# Side-chain substitutions in a minibinder against a Paenibacillaceae methyltransferase

The target, a methylphosphotriester-DNA--protein-cysteine methyltransferase family protein: MLPTMALNEEMWRAIVNNDASYNGRFYYAVRTTGIFCRPSCGSRQPNRSHVELFATAGQALAAGYRPCKRCGPADQRQPDEEWAQQAAGWLDAHYMEPVTLEVLSAALHRSIYHLQRTFKRIIGMTPAEYLTRLRIEQAKQLLTDSSLPVADVGQAVGLPNPAHFSALFQRRTGMPPTEYRRERKEQDHETK

The starting design, a 63-residue minibinder: NSEREDERAARRLRRFVERNFPESEHRREFAGAVNVYKILRRKGYSSRDAFEEVISFLRRVAQ

In silico complex, binder last:
């Protein structure tokens, strides 16, 4: 048995009127087509006697129905939290490369608008801010733990313009990259 | 040629990481390691010296 979502007059009116305020509250499935939809779906009005309701898209899928291509009721099969973690993981793996919103949109299979909203809601910052923080964190690591020349650190983390990298690094850390490396060497000697 | 040598070194580096750092704790540093290798090669480091420098960095990160 699936959830006890009886088709009452309120829910039927939501379907008939394509009422988007009910999206996410239930899904309706049509036995004769084998397709399930959001209440707001612009498809032809179903025959009431052939409609079955589900609380979630997953329940409709488990019952054997296919998602409508017009309203995309299963577009959220991957929870936003999982998608956002995959998006952050993609940035973790590619931060040293040129990254634009168009590149992210293609790689993560979301429009630029939806990817920014969802990422910010779940991660707490925009993808651009996440990427900037990541690049600066990696620059600090290279300055501390490698012999890579300071002039090349920006390129190594995906910030190849040296003046831009130095200005951004100083704004985010409070000091230029050369000074940052020097202080880390001094701290290493002090902790012996 | 140097591009083929760099690709072989990148494969060696990935295998080294997989053997010695099987957990993904330092994913970001490991993802950047091939790029650091390539930069060192363009700056004139031999393939051996660039590889050793990158491995030394990764070992410090993992400590």
């Amino acid at each position: 048995m699936l959830p006890t979502m009886a088709l009452n007059e309120e829910m039927w009116r939501a379907i008939v009127n394509n009422d988007a305020s009910y999206n996410g509250r239930f899904y309706y499935a049509v036995r004769t087509t084998g397709i399930f939809c959001r209440p707001s779906c612009g498809s032809r009005q179903p025959n009431r006697s052939h409609v079955e309701l589900f609380a979630t898209a997953g329940q409709a899928l488990a019952a054997g129905y296919r998602p409508c291509k017009r309203c995309g009721p299963a577009d959220q099969r991957q929870p936003d939290e999982e998608w956002a973690q995959q998006a952050a993981g993609w940035l973790d793996a590619h931060y040293m490369e040129p990254v634009t919103l168009e590149v992210l949109s293609a790689a993560l299979h979301r429009s630029i608008y939806h990817l920014q909203r969802t990422f910010k809601r779940i991660i707490g910052m925009t993808p651009a801010e996440y990427l900037t923080r990541l690049r600066i964190e990696q620059a600090k690591q290279l300055l501390t733990d490698s012999s890579l020349p300071v002039a090349d650190v920006g390129q190594a983390v995906g910030l190849p313009n040296p003046a831009h990298f130095s200005a951004l690094f100083q704004r985010r850390t409070g000091m230029p990259p050369t000074e940052y490396r020097r202080e880390r060497k001094e701290q290493d000697h002090e902790t012996k | 040629n140097s591009e083929r040598e760099d690709e072989r070194a990148a494969r060696r580096l990935r295998r080294f990481v997989e053997r010695n750092f099987p957990e993904s704790e330092h994913r970001r540093e490991f993802a950047g390691a091939v790029n650091v290798y390539k930069i060192l090669r363009r700056k004139g480091y031999s393939s051996r010296d660039a590889f050793e420098e990158v491995i030394s960095f990764l070992r410090r990160v993992a400590q």

The site spanned two stretches of the target, G89 to M96 and Y130 to A156, both largely helical with adjoining loops. It mixed acidic residues (D92, D145, D152), glutamines (Q138, Q141, Q155) and nonpolar side chains (A93, M96, L134, L142, L148). The binder faced it with helices 2 and 3.

All structures and outcomes here were predicted by computation at the interface, not measured. Each mutant was made from, and compared with, the template, meaning the best design up to that point.

## 1. E53A

Binder E53, on helix 3, hydrogen-bonded to target S147, including its backbone. Cutting it back to alanine left the ranking about the same, and the template was kept. A53 made no lasting contact with the target, which suggested that these hydrogen bonds were worth little, as is common where water competes for the same groups.

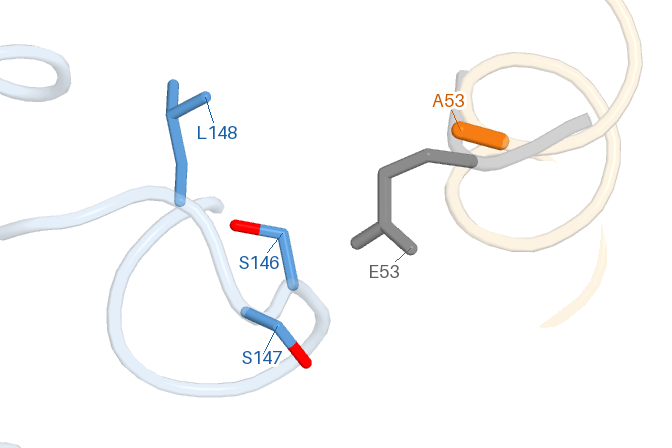
E53A beside target S146, S147 and L148, with the old side chain in gray, the new one in orange and target residues in blue. Here and below, any dashes link polar atoms that lie close in one sampled model; only those that persist from model to model count as bonds in the text.

## 2. F57A

Alanine replaced binder F57, whose ring extended from helix 3 onto target Q141, L142, D145 and S146. The modelled interface deteriorated sharply. A57 reached only S146, and new packing of binder V36 against target L142 and L148 did not compensate. The ring probably covered a patch far too broad for a methyl group.

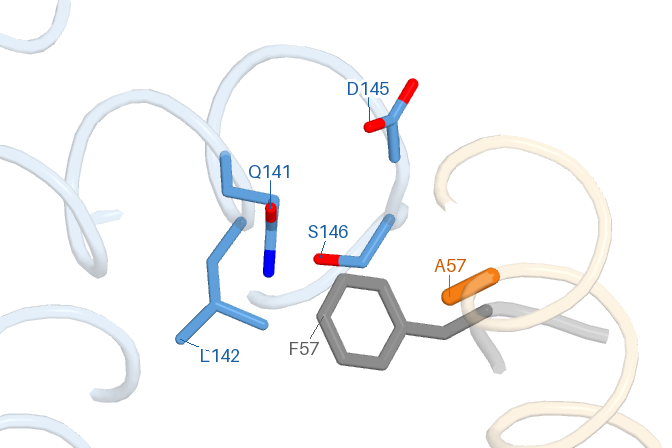
F57A with target Q141, L142, D145 and S146.

## 3. R60K

Binder R60, on helix 3, lay against target D145 and hydrogen-bonded to its backbone. With lysine in its place, the mutant ranked level with the template and was not adopted. K60 kept the packing without the hydrogen bond, so that bond appeared dispensable.

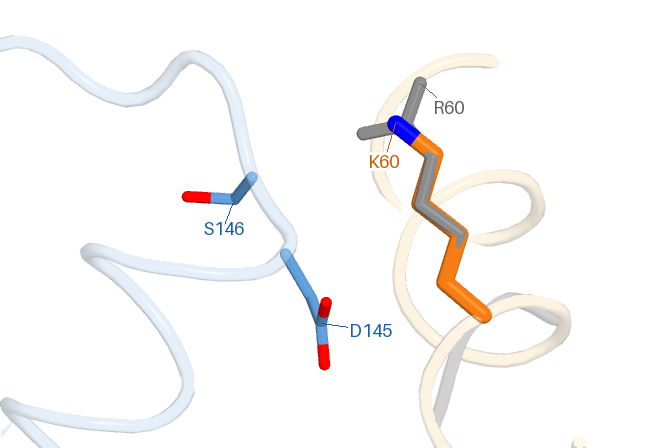
R60K near target D145 and S146.

## 4. R28Y

Tyrosine was substituted for binder R28 on helix 2. The arginine had rested on target D92 and L134, forming a salt bridge with D92, a backbone hydrogen bond with Y95 and a hydrogen bond with Y130. The mutant underperformed in silico.

Y28 contacted target D92, Y95, L134 and Q138, with hydrogen bonds to the backbone of L134 and Q138. Meanwhile, binder E29 lost target Q138, and binder I39 lost target Q155. The ring may have gained its contacts at its neighbours' expense, and it offered no positive charge to D92.

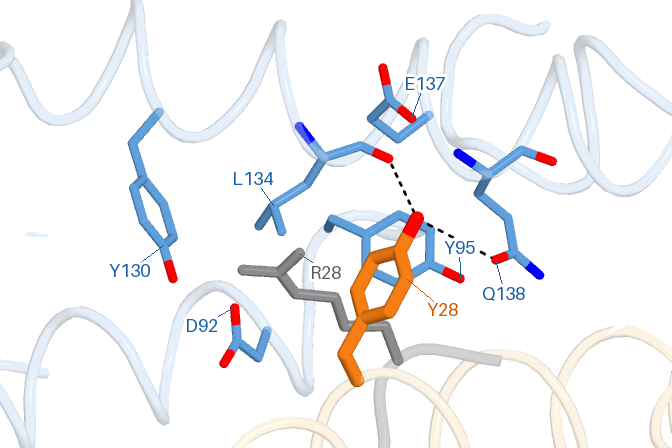
R28Y among target D92, Y95, Y130, L134 and Q138.

## 5. K43Y

Binder K43, on helix 2, leaned on target D152 and formed a salt bridge with it. Changing it to tyrosine was expected to reduce affinity. Y43 still touched D152 and hydrogen-bonded to it, but a neutral hydroxyl was probably a poorer partner for the carboxylate than the charged amine had been.

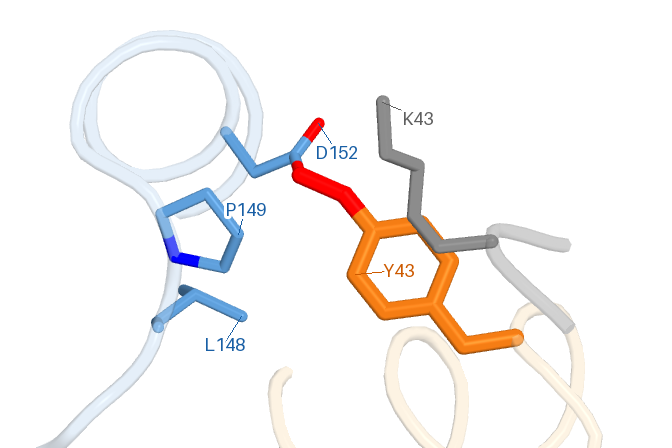
K43Y with target L148, P149 and D152.

## 6. F57P

Proline took the place of binder F57, the ring covering target Q141, L142, D145 and S146. This mutant ranked far lower than the template. P57 met only D145. Beyond giving up the aromatic surface, proline may have distorted helix 3, since it lacks the backbone NH needed for helical hydrogen bonding.

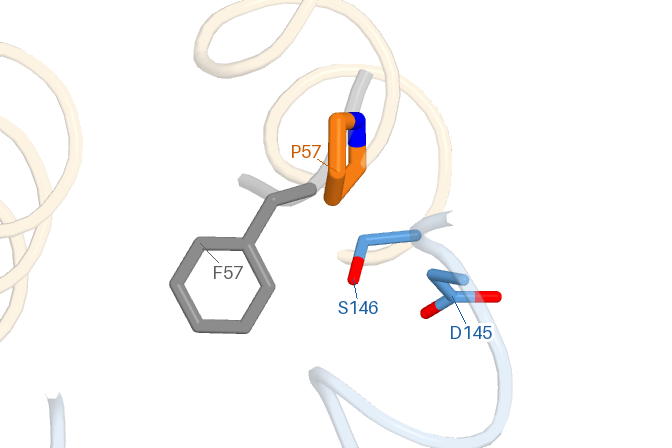
F57P by target D145 and S146, with the old binder superimposed on the new pose.

## 7. V61D

Near the end of helix 3, binder V61 sat against target Q141. An aspartate there was expected to hurt. D61 lost that packing and lay close to target D145, so repulsion between the carboxylates probably added to the cost of removing a nonpolar contact.

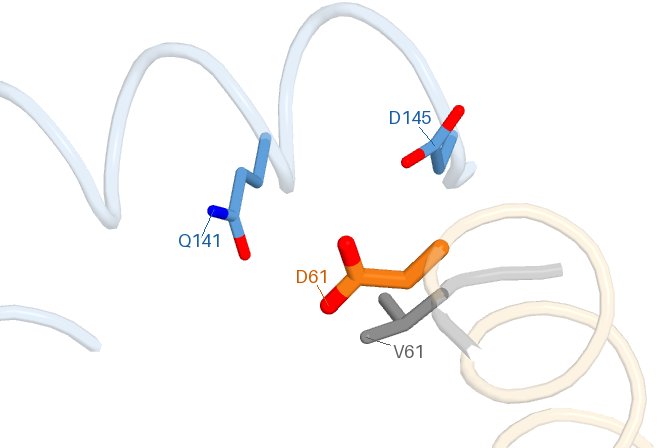
V61D alongside target Q141 and D145.

## 8. E53Q

Binder E53, the hydrogen-bonding partner of target S147, became glutamine. The modelled interface was about as good as before, and the template stayed. Q53 only grazed S147. Together with E53A, this suggested that neither the charge nor the hydrogen bonds at this position mattered much.

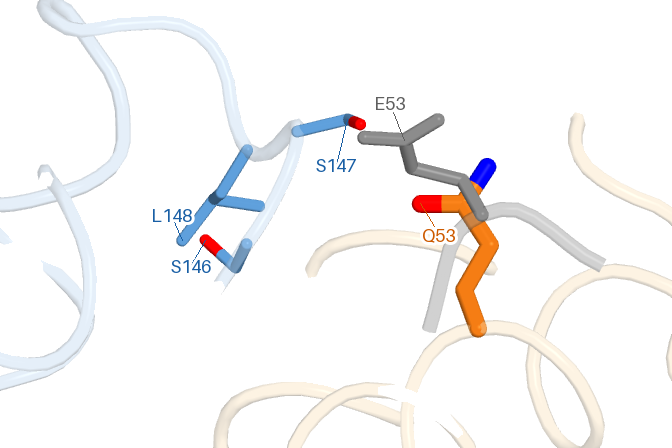
E53Q next to target S146, S147 and L148.

## 9. R28E

Glutamate reversed the charge of binder R28, which had paired with target D92 and also contacted Y95, Y130 and L134. The substitution was expected to reduce affinity greatly. The binder could not be placed reliably on the target, so no new contacts could be read. Repulsion from D92 was a plausible cause, inferred only from the template's structure.

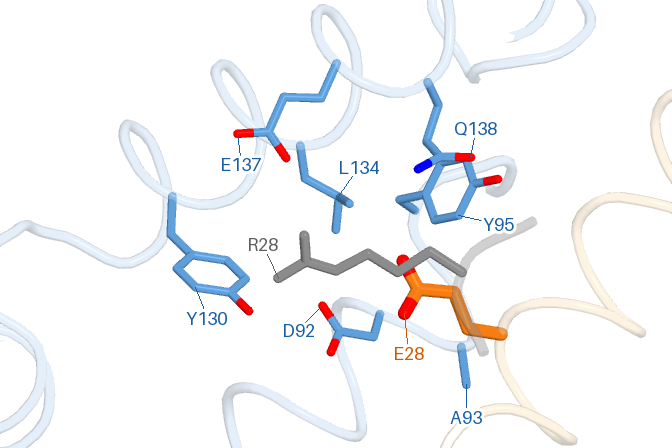
R28E overlaid on the template's pose, with target D92, Y95, Y130 and L134.

## 10. K43M

Methionine replaced binder K43, the salt-bridge partner of target D152. The mutant underperformed by a wide margin in silico, and its position on the target was too uncertain to interpret. Methionine has roughly lysine's reach without its charge. Read alongside K43Y, the result suggested that D152 favored a cation, with a hydrogen-bond donor as a partial substitute.

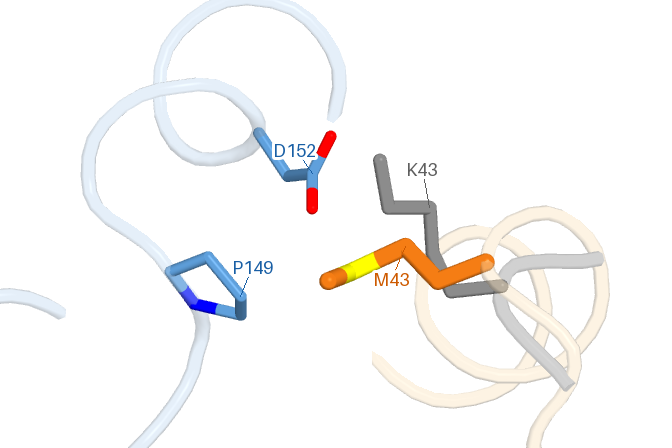
K43M placed on the template's pose, near target P149 and D152.

## 11. A31V

Binder A31, on helix 2, set its methyl group against target A93. With valine there, the modelled interface deteriorated severely. V31 touched target A93, Y95 and M96, but binder E29 lost target Q138, and binder L40 lost target L148. The branched side chain may have wedged the helix out of position, showing how added local contacts can accompany a poorer overall fit.

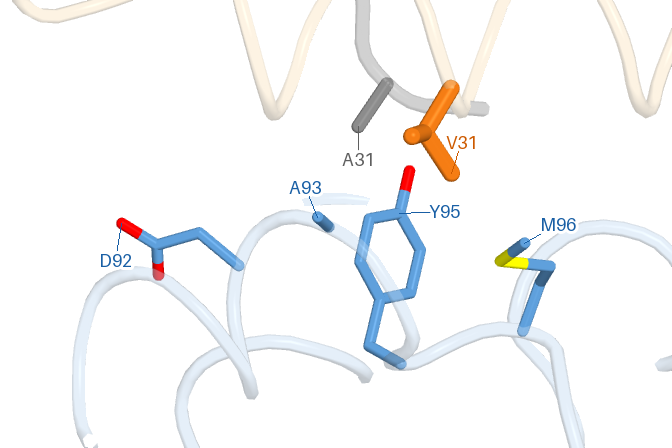
A31V with target D92, A93, Y95 and M96, the old binder superimposed on the new pose.

## 12. A31I

The same binder alanine, in contact with target A93, was changed to isoleucine. This was expected to hurt considerably. I31 reached target A93 and M96, and nothing was lost elsewhere, so the contacts alone did not explain the drop. Like valine, isoleucine branches at its beta carbon, which may have suited neither the helix nor the close approach to the target.

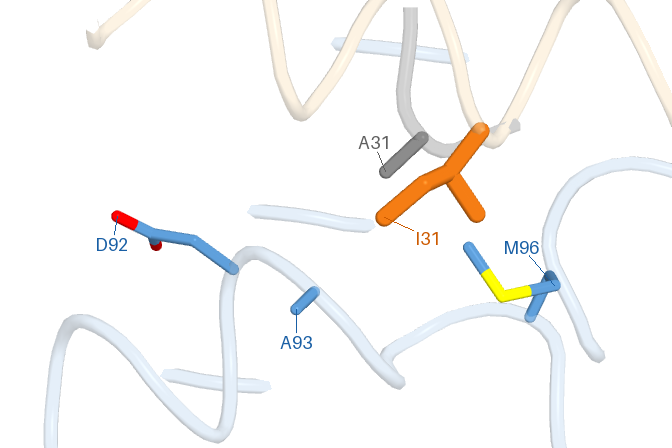
A31I beside target D92, A93 and M96.

## 13. R60A

Alanine was substituted for binder R60, which had packed along target D145 and bonded to its backbone. The mutant ranked lower. A60 still touched D145, without the hydrogen bond. Because lysine had lost that bond at no evident cost, the likelier cause was the smaller surface of the short side chain.

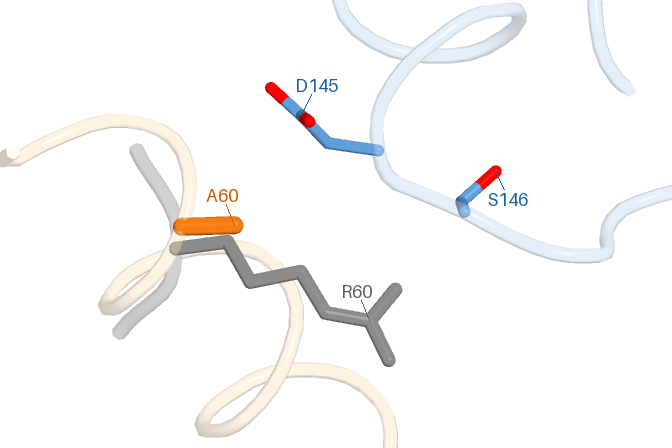
R60A with target D145 and S146.

## 14. A31G

Glycine removed the methyl group through which binder A31 met target A93. The modelled interface improved, and this mutant became the template. G31 merely brushed target M96, while binder R27 settled onto target G89 and A93, and binder V61 reached target D145. Glycine usually costs some helix stability, but here it may have let helix 2 sit more snugly.

Binder R28 lost its polar bonds to target D92, Y95 and Y130. These had also vanished in the neutral E53A and in several lower-ranked mutants, so they were a poor guide to outcome.

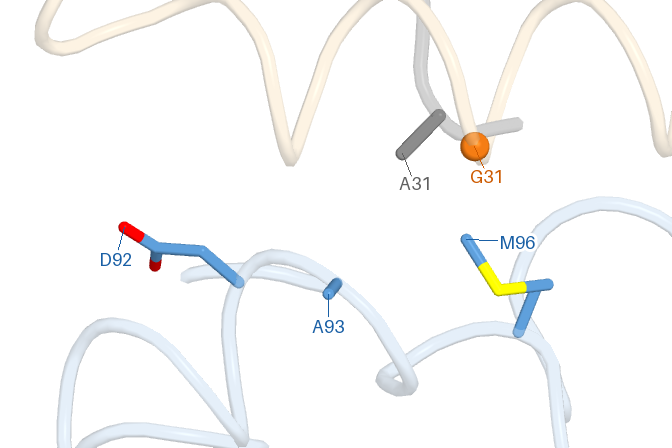
A31G near target D92, A93 and M96.

## 15. F57Y

On the template carrying A31G, tyrosine replaced binder F57, which lay across target Q141, L142, D145 and S146. The substitution was expected to enhance affinity, and A31G+F57Y became the template. Y57 preserved the ring's packing and added a hydrogen bond to Q141. Binder E29 also bonded to Q141, and binder R27 gained packing against target D92. The benefit probably came from adding a polar interaction without sacrificing aromatic coverage.

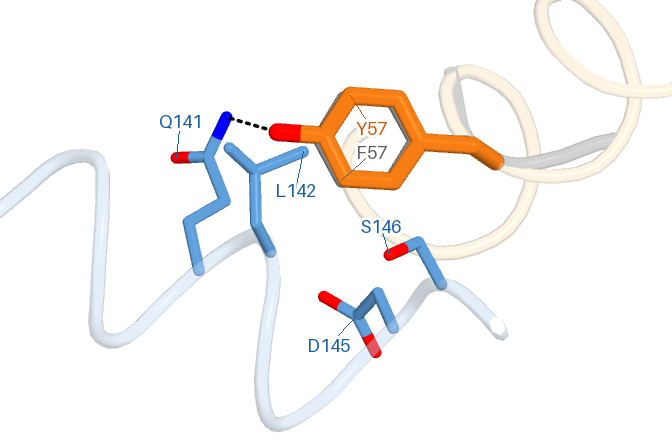
F57Y among target Q141, L142, D145 and S146.

## 16. G31L

Binder G31, which made only glancing contact with target M96, became leucine. The mutant ranked below the template. L31 rested on target A93, but binder R27 lost its packing with target G89 and D92, as did binder R28 with target L134. Leucine has no beta branch, so bulk itself seemed unfavorable here, perhaps because it held the nearby arginines away from the surface.

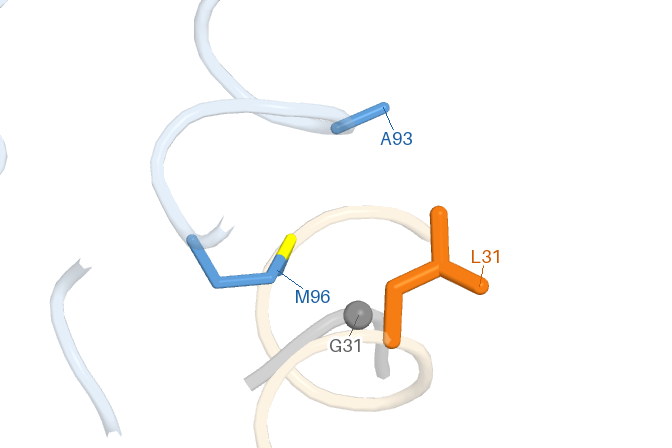
G31L with target A93 and M96.

## 17. R42L

Leucine replaced binder R42, a helix 2 residue that just skimmed target Q155. The change was expected neither to help nor to hurt, and was not carried forward. L42 had no persistent partner on the target, suggesting that this position lay outside the working interface.

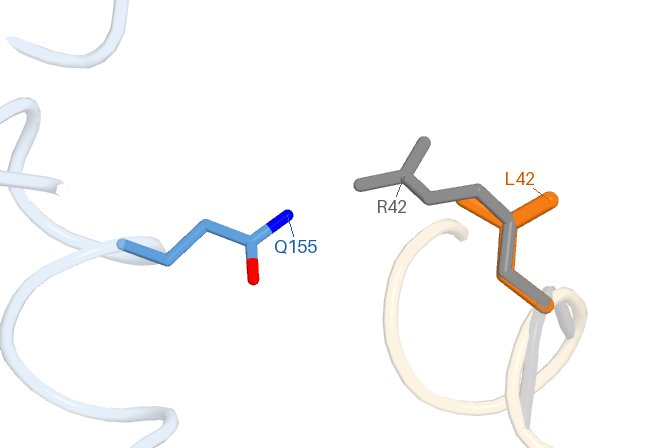
R42L and target Q155.

## 18. R60Q

Binder R60, still lying against target D145 and bonded to its backbone, was changed to glutamine. The ranking hardly moved, and the template was retained. Q60 kept only the packing, while binder E29 gained a hydrogen bond to target Q138. With lysine and glutamine tolerated but alanine not, length appeared to matter more than charge.

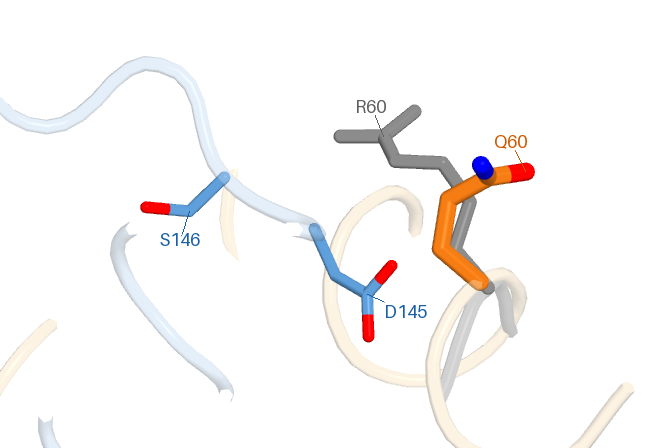
R60Q beside target D145 and S146.

## The final design and what the target wants

The best design was A31G+F57Y, which ranked far higher than the start and had a confidently predicted interface.

Its sequence: NSEREDERAARRLRRFVERNFPESEHRREFGGAVNVYKILRRKGYSSRDAFEEVISYLRRVAQ

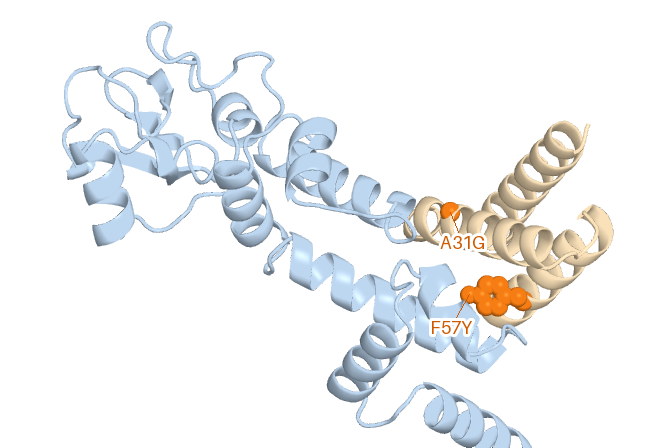
The final complex, with the target in pale blue, the binder in pale orange and the substitutions A31G+F57Y marked by orange spheres.

On binder helix 2, the predictions favored positive side chains facing target acids: R28 near D92 and K43 paired with D152. Position 31 did best as glycine, with binder R27 lying on target G89, D92 and A93. Binder E29, N35 and I39 also contacted the target, but were never varied.

On binder helix 3, the predictions favored an aromatic ring at 57, preferably tyrosine, to cover target Q141, L142, D145 and S146 while hydrogen-bonding to Q141. They also favored a long side chain at 60 against target D145, and valine over aspartate at 61. Binder positions 42 and 53 tolerated the substitutions tried.

The changes predicted to be worth avoiding in the binder were added bulk at 31, especially with beta branching, loss of the positive residues at 28 and 43, an acid at 28 or 61 next to a target aspartate, and removal of the ring at 57.